# Nanobody substitutions against a bacterial MmcQ/YjbR family DNA-binding protein

Target sequence: MRSPIARLRRLCLSLPGAWEKVSHGEPTFWTGRKMFASFANAANHHGAGRHAVWCKATPVTQDLLLARSPARYFRPPYVGASGWIGIYLDSDPDWDEVAERLVHAHELAATKKRR

Starting nanobody (VHH), numbered sequentially along the chain: QVQLQESGGGLVMTGGSLRLSCAVSGRTLSLYAIAWFRQAPGKEREFVSGMFWLGGNTYSADSVKDRFTISRDKTKNTVYLQMNSLKPEDTAVYYCAADEGDSPEINQDVSAYDYWGQGTQVTVSS

This is the structural model for those sequences.
Amino acid sequence: MRSPIARLRRLCLSLPGAWEKVSHGEPTFWTGRKMFASFANAANHHGAGRHAVWCKATPVTQDLLLARSPARYFRPPYVGASGWIGIYLDSDPDWDEVAERLVHAHELAATKKRR
Amino acid sequence: QVQLQESGGGLVMTGGSLRLSCAVSGRTLSLYAIAWFRQAPGKEREFVSGMFWLGGNTYSADSVKDRFTISRDKTKNTVYLQMNSLKPEDTAVYYCAADEGDSPEINQDVSAYDYWGQGTQVTVSS
Repeated sequence: MRSPIARLRRLCLSLPGAWEKVSHGEPTFWTGRKMFASFANAANHHGAGRHAVWCKATPVTQDLLLARSPARYFRPPYVGASGWIGIYLDSDPDWDEVAERLVHAHELAATKKRR
Repeated sequence: QVQLQESGGGLVMTGGSLRLSCAVSGRTLSLYAIAWFRQAPGKEREFVSGMFWLGGNTYSADSVKDRFTISRDKTKNTVYLQMNSLKPEDTAVYYCAADEGDSPEINQDVSAYDYWGQGTQVTVSS
């Protein structure tokens, strides 16, 4: 089986202008100056023993996904207050669904704000 | 499992244009890279151009990068190869292929591609 981080990299880096850097020991994915996704390693004390990705979303989307699929989605620490979602990547998740969440996260991060 | 069907090949004059289509069917296309390869008579199959299905980042061989453009239409599940300024040396059977790999870069090796179409003939006359 291919590793979750390798699949996550392919998905994230396929997106326009996407690039990667390590932040606090974990791969993070960026467009321009904004992060849209962060890998959460199962061994990390923030990951609750399961591999996951944290990705940018909205409070409305966060509420919806957590209510409908609580076995797969969670509110990540720190960025969860800003509407981010966590997606567990163990047990061969629906990678089309993960990809949809990453596309939306990237779109949100790519939106240029006026000063 | 992914199925690929090429179309759009034919005879064209030097300097002309053709657009090839690759109809893609299957599950979990988001993980795939789709690429065009070609094989001229007596030669090995060679990489032409490829792209990631999800984000659309592309890579093309140096010999065609100024003349060929790969694209896709997610609503039609189709990958295109727009071939402009065609030359006799572009004459080949063109194949569409799919790679369910995990490399963050487009793989140029034939061996990395698990699924192949039947090919479509492109002939460029003088």

All structures and outcomes here are computed predictions, and none has been measured in an experiment.

## S103D

Judged against the starting design, S103D is predicted to confer much weaker binding to the target. In the binder's CDR3, S103 makes a backbone hydrogen bond to R10, on a helix of the target. An aspartate might seem a natural partner for that arginine, but the mutant cannot be placed on the target with confidence, so there are no new contacts to interpret. The larger side chain may disturb the local shape of the loop. Serine stays.

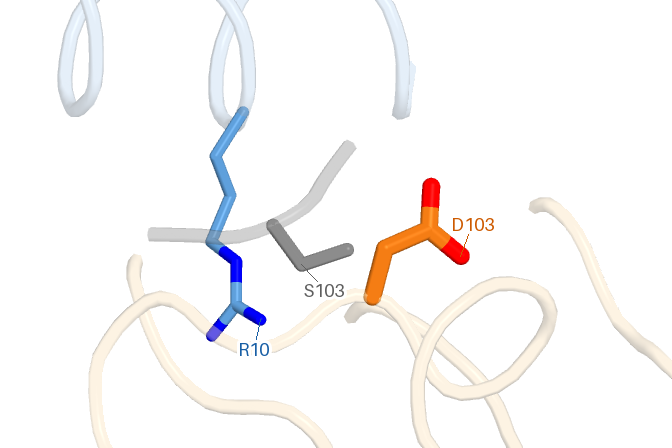
S103D is overlaid on the earlier design's pose near target R10, with the old side chain in gray, the new one in orange and the target's residues in blue. In every panel, a dashed line is a polar contact in that particular model; a bond that most other predictions lack is treated as absent in the text.

## S30Q

For the S30Q mutant, predicted affinity falls sharply relative to the starting design. The hydroxyl of S30, in the binder's CDR1, hydrogen-bonds to target D96. Glutamine can also donate a hydrogen bond, but it holds its polar group farther from the backbone. With no reliable pose for the mutant, the cause is uncertain, though the site may need a donor as short as serine. The substitution is dropped.

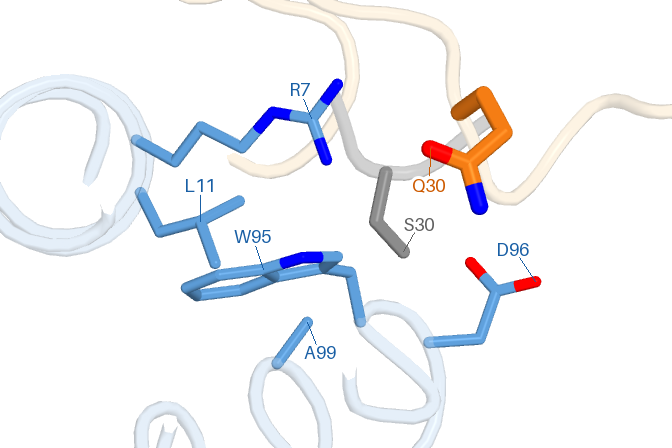
S30Q is overlaid on the earlier design's pose, with target R7, L11, W95, D96 and A99.

## L29Y

After L29Y, the binder is expected to show a large loss in affinity compared with the starting design. L29, in CDR1, only grazes target D96, and the tyrosine mutant has no dependable bound structure. So faint a contact does not explain the loss. A hydrophobic residue here often tucks into the nanobody and supports CDR1, a role that a bulky ring may fill poorly. Leucine is kept.

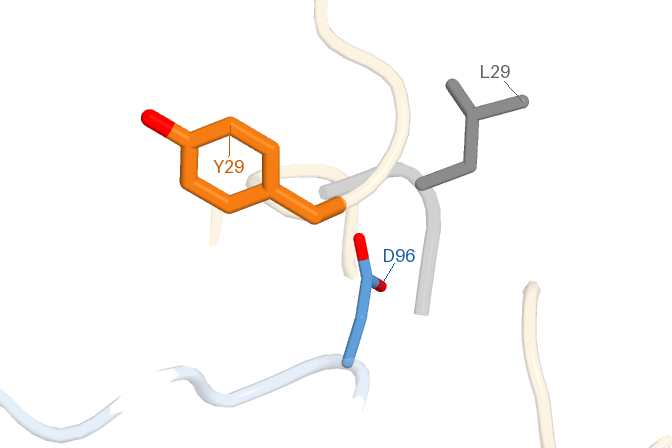
L29Y is overlaid on the earlier design's pose beside target D96.

## E100G

Judged against the starting design, E100G is predicted to confer improved binding. The binder's E100, in CDR3, makes a backbone hydrogen bond to R2 in a target loop, but it forms no salt bridge despite the arginines nearby. G100 gives up that bond and merely brushes target R10.

The contacts therefore do not account for the gain. Glycine allows backbone angles that other residues resist, which may help CDR3 settle against the helix. E100G is carried forward, and this mutant becomes the best design so far.

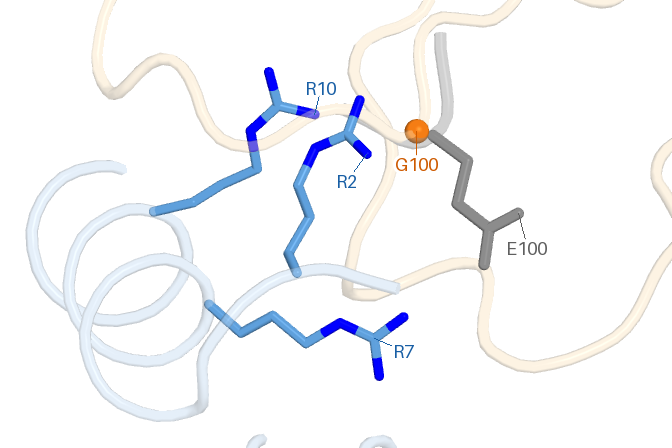
E100G is shown with target R2, R7 and R10.

## N57M

For the N57M mutant, predicted affinity falls relative to the best design so far. In the binder's CDR2, N57 packs against target S14 and hydrogen-bonds to the backbone of L13, S14 and L15, where the helix gives way to a loop. M57 lies against S14 and L15 and has a backbone-to-backbone bond with S14, while binder P104 picks up contact with target R9.

Methionine, however, has no amide to pair with the target's main chain. The end of a helix exposes polar backbone groups, and the added packing apparently cannot replace bonds to them. Asparagine stays.

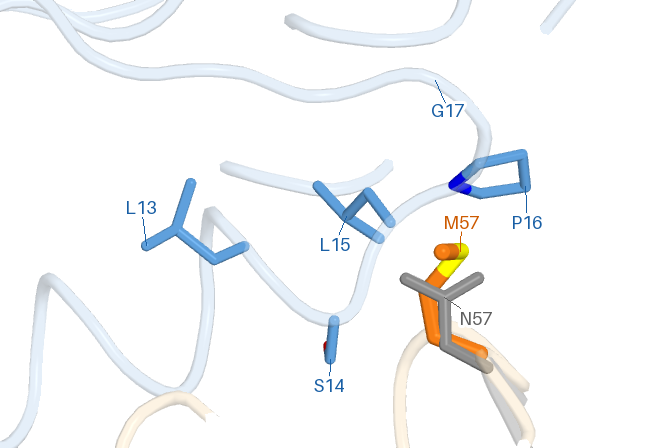
N57M is shown with target L13, S14, L15, P16 and G17.

## S103P

After S103P, the binder is expected to show a loss in affinity relative to the best design so far. The backbone hydrogen bond from binder S103 to target R10 disappears, and P103 makes only glancing contact with that arginine. Binder D99 also loses its salt bridge to R10, although P104 gains packing against target L13.

Proline restricts the backbone, and the change at D99 suggests that its effect spreads through CDR3. As with aspartate, the loop may need serine to hold its shape around R10. The substitution is not kept.

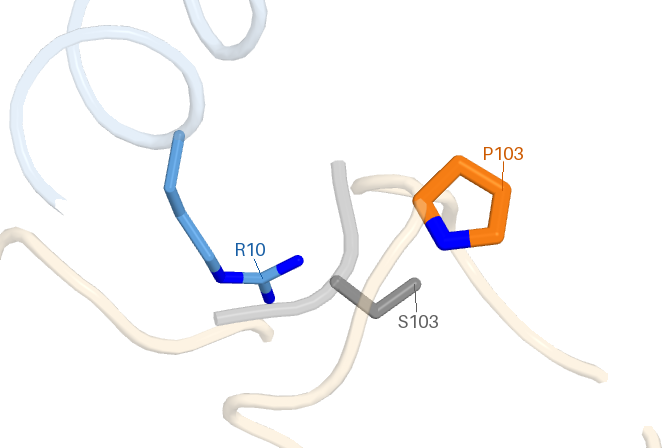
S103P is shown beside target R10.

## S103Q

Judged against the best design so far, S103Q is predicted to confer greatly diminished binding. The binder's S103 contributes its backbone bond to target R10, whereas the glutamine mutant yields no trustworthy pose. Glutamine is neutral and flexible, so neither aspartate's charge nor proline's rigidity can explain all the losses here. A need for a small residue that suits the turn of the loop would fit all three. Serine is retained.

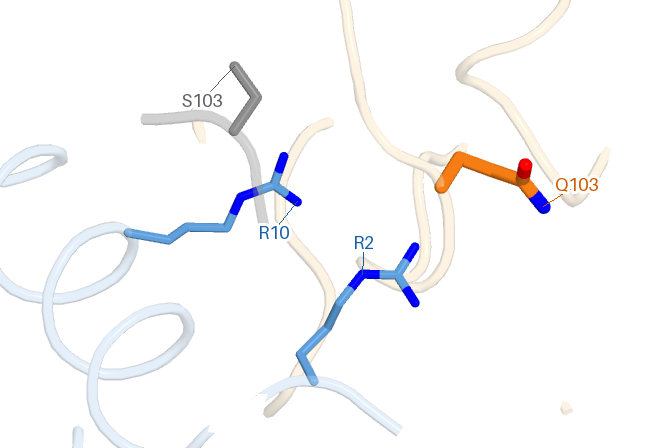
S103Q is overlaid on the earlier design's pose, with target R2 and R10.

## L54F

For the L54F mutant, predicted affinity falls relative to the best design so far. L54, in the binder's CDR2, sits against a hydrophobic patch formed by target L11, L15, A99 and V103. F54 touches the same residues, and binder S30 gains packing against target D96.

Nothing in these contacts explains the loss. A flat, rigid ring may fit this aliphatic surface less well than branched leucine does, even though both are hydrophobic. Leucine stays.

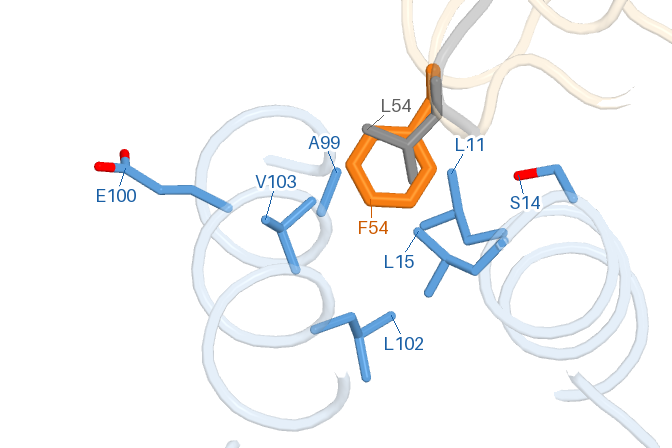
L54F is shown with target L11, S14, L15, A99, E100, L102 and V103.

## P104T

After P104T, the binder is expected to show a gain in affinity over the best design so far. P104, in CDR3, only skims target R9 and L13, while T104 packs against both. Across the interface, binder S30 also gains packing against target D96.

Threonine's branched side chain offers a methyl group that suits leucine and the aliphatic stem of arginine. Removing the proline ring may also let the loop approach the helix more closely. P104T is carried forward, so the best design so far now contains G100 and T104.

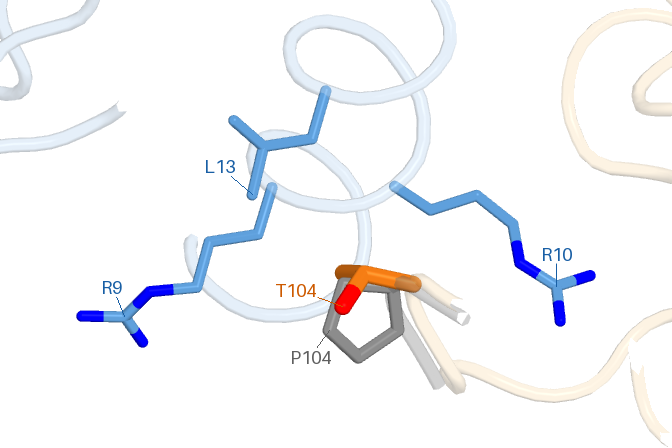
P104T is shown with target R9, R10 and L13.

## L31Y

Judged against the best design so far, L31Y is predicted to confer diminished binding. The binder's L31, in CDR1, packs against target R7, L11 and W95 and makes a backbone hydrogen bond to R10. Y31 preserves all of these, which leaves the loss without a clear cause in the contacts. This spot bridges two helical segments of the target and may accommodate compact leucine better than a long ring with a polar tip. The substitution is dropped.

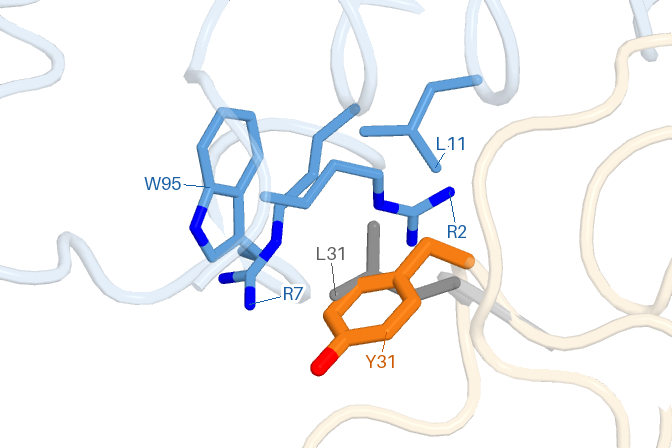
L31Y is shown with target R2, R7, L11 and W95.

## S30L

For the S30L mutant, predicted affinity falls sharply relative to the best design so far. Binder S30 packs against target D96 and hydrogen-bonds to it through both side chain and backbone. L30 packs against D96 and A99 but makes neither bond, and binder T28 loses its own backbone bond to D96.

Leucine puts nonpolar bulk beside a carboxylate and appears to displace the neighboring CDR1 backbone. Taken with S30Q, this suggests that the position needs a residue that is both small and able to donate a hydrogen bond. Serine stays.

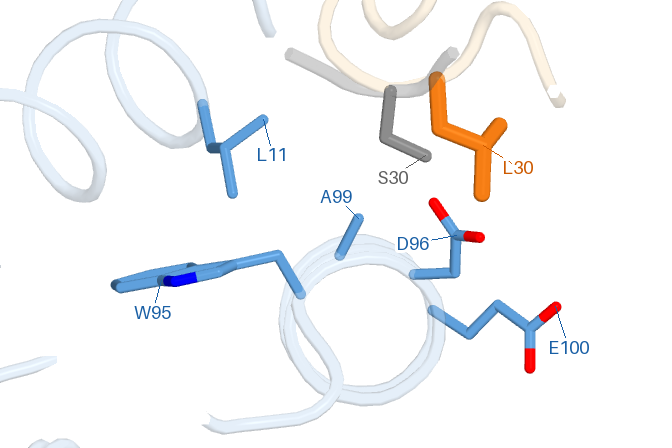
S30L is shown with target L11, W95, D96, A99 and E100.

## S103P alongside T104

After S103P, now made next to T104, the binder is expected to show a large loss in affinity relative to the best design so far. S103 still supplies its backbone bond to target R10 in that design, but the proline mutant has no confident placement, so the structural cause is unresolved. Removing the neighboring proline evidently does not make one acceptable at 103. Serine is again kept.

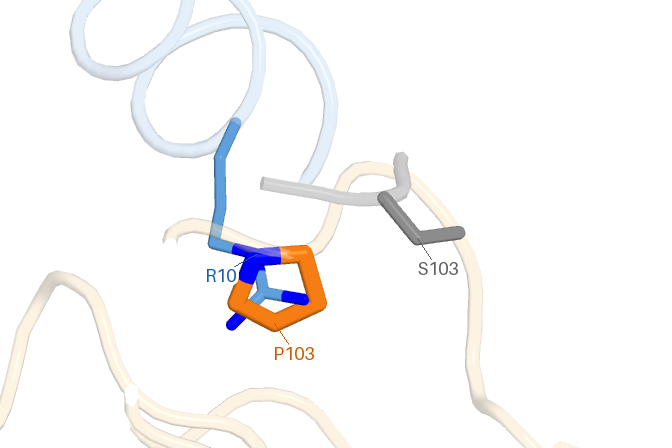
S103P is overlaid on the earlier design's pose near target R10.

## R27K

Judged against the best design so far, R27K is predicted to confer essentially no change in binding. R27, in the binder's CDR1, has only marginal contact with target D96, and K27 has no consistent contact with the target. A swap that preserves charge at the rim of the interface plausibly matters little. Binder S30 also loses its packing against D96, which suggests that this packing is not decisive by itself. The substitution is not carried forward.

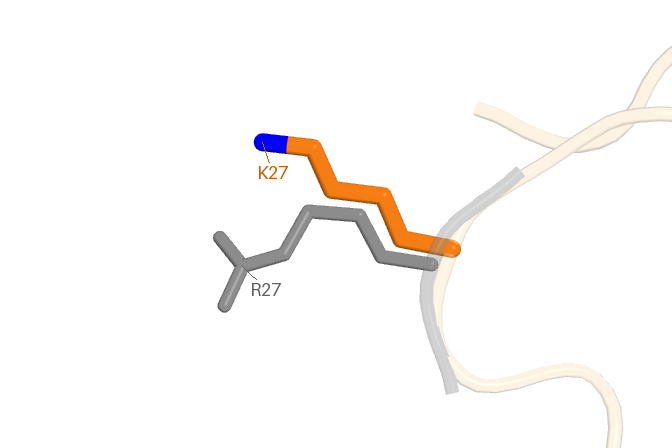
R27K is shown with no target residue close enough to be drawn.

## L29W

For the L29W mutant, predicted affinity falls sharply relative to the best design so far. Binder L29 here makes a backbone hydrogen bond to target D96, while the tryptophan mutant gives no reliable pose. Tryptophan could in principle make the same backbone bond, so the likelier problem, as with tyrosine, is a large ring distorting the stretch of CDR1 that faces D96. Leucine stays.

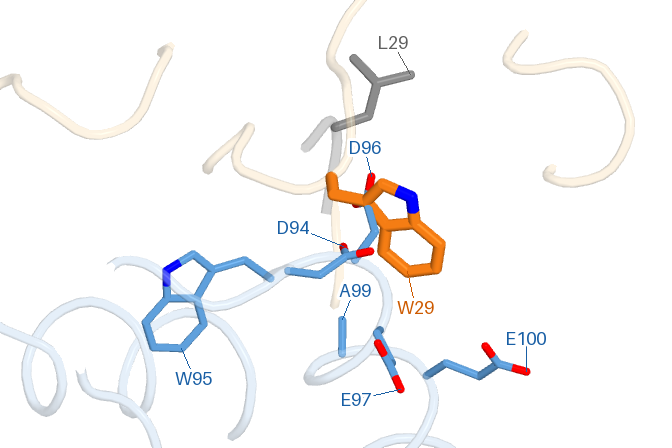
L29W is overlaid on the earlier design's pose, with target D94, W95, D96, E97, A99 and E100.

## T104S

After T104S, the binder is expected to show a loss in affinity relative to the best design so far. Binder T104 packs against target R9 and L13, whereas S104 packs against L13 alone. Serine keeps the hydroxyl but lacks the methyl group. This suggests that threonine's advantage over proline comes at least partly from side-chain packing, beyond any freedom it gives the backbone. Threonine is retained.

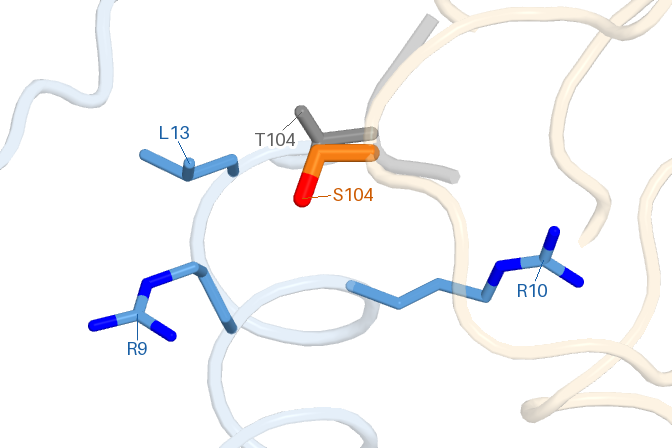
T104S is shown with target R9, R10 and L13.

## F52Y

Judged against the best design so far, F52Y is predicted to confer diminished binding. F52, in the binder's CDR2, packs against target R10 and S14, and Y52 does the same. Binder N57 gains a hydrogen bond to the backbone of target L15, while binder S30 loses packing against target D96.

These small shifts do not clearly explain the result. The added hydroxyl finds no hydrogen-bond partner on the target, so it may crowd the site or be costly to shield from water. Phenylalanine stays.

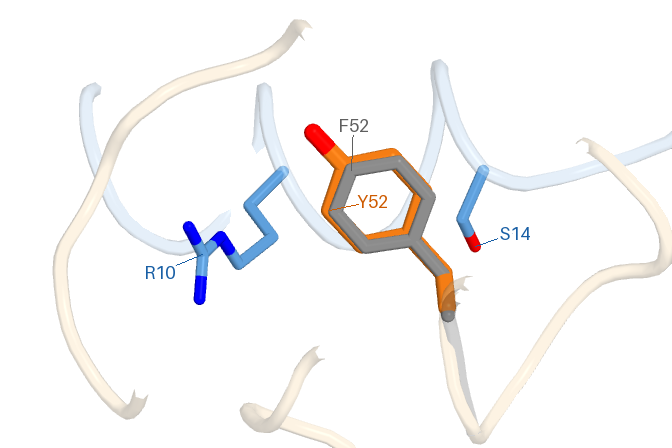
F52Y is shown with target R10 and S14.

## The final design

The best design overall carries E100G and P104T, both in CDR3. It is predicted to bind far better than the starting nanobody, although confidence in its modelled interface is only moderate.

Final sequence: QVQLQESGGGLVMTGGSLRLSCAVSGRTLSLYAIAWFRQAPGKEREFVSGMFWLGGNTYSADSVKDRFTISRDKTKNTVYLQMNSLKPEDTAVYYCAADGGDSTEINQDVSAYDYWGQGTQVTVSS

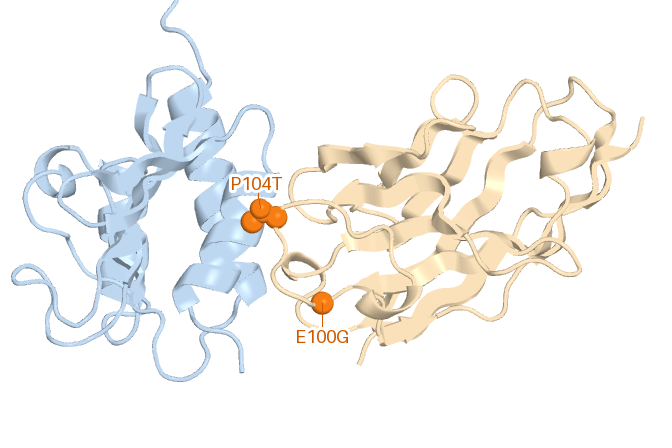
The whole final complex is shown with the target in pale blue, the binder in pale orange and the side chains that differ from the start as orange spheres.

## What this target wants from a binder

The predictions favor polar contacts around target D96 and R10. Binder residues 28 to 30 meet D96 with their backbone, and position 30 does best as serine, with its short hydrogen-bond donor. R10 takes a salt bridge from binder D99 and backbone bonds from L31, D99, G101 and S103, while F52 packs against it. Where the target helix ends, at L13 and S14, the favored partner is the amide of binder N57, supported by the backbone of G55.

For packing, the predictions favor leucine at binder 31, against target R7, L11 and W95, and at binder 54, against target L11, L15, A99 and V103. In CDR3 they favor glycine at 100 and threonine at 104, where it reaches target R9 and L13. Binder position 27 tolerates either arginine or lysine.

The predictions argue against aromatic rings at binder 29, 31 and 54, a hydroxyl on the ring at 52, methionine at 57 and serine at 104. They also disfavor longer side chains at 30 and every replacement tried for S103. Trading hydrogen bonds at 30 or 57 for hydrophobic contact lowers predicted affinity.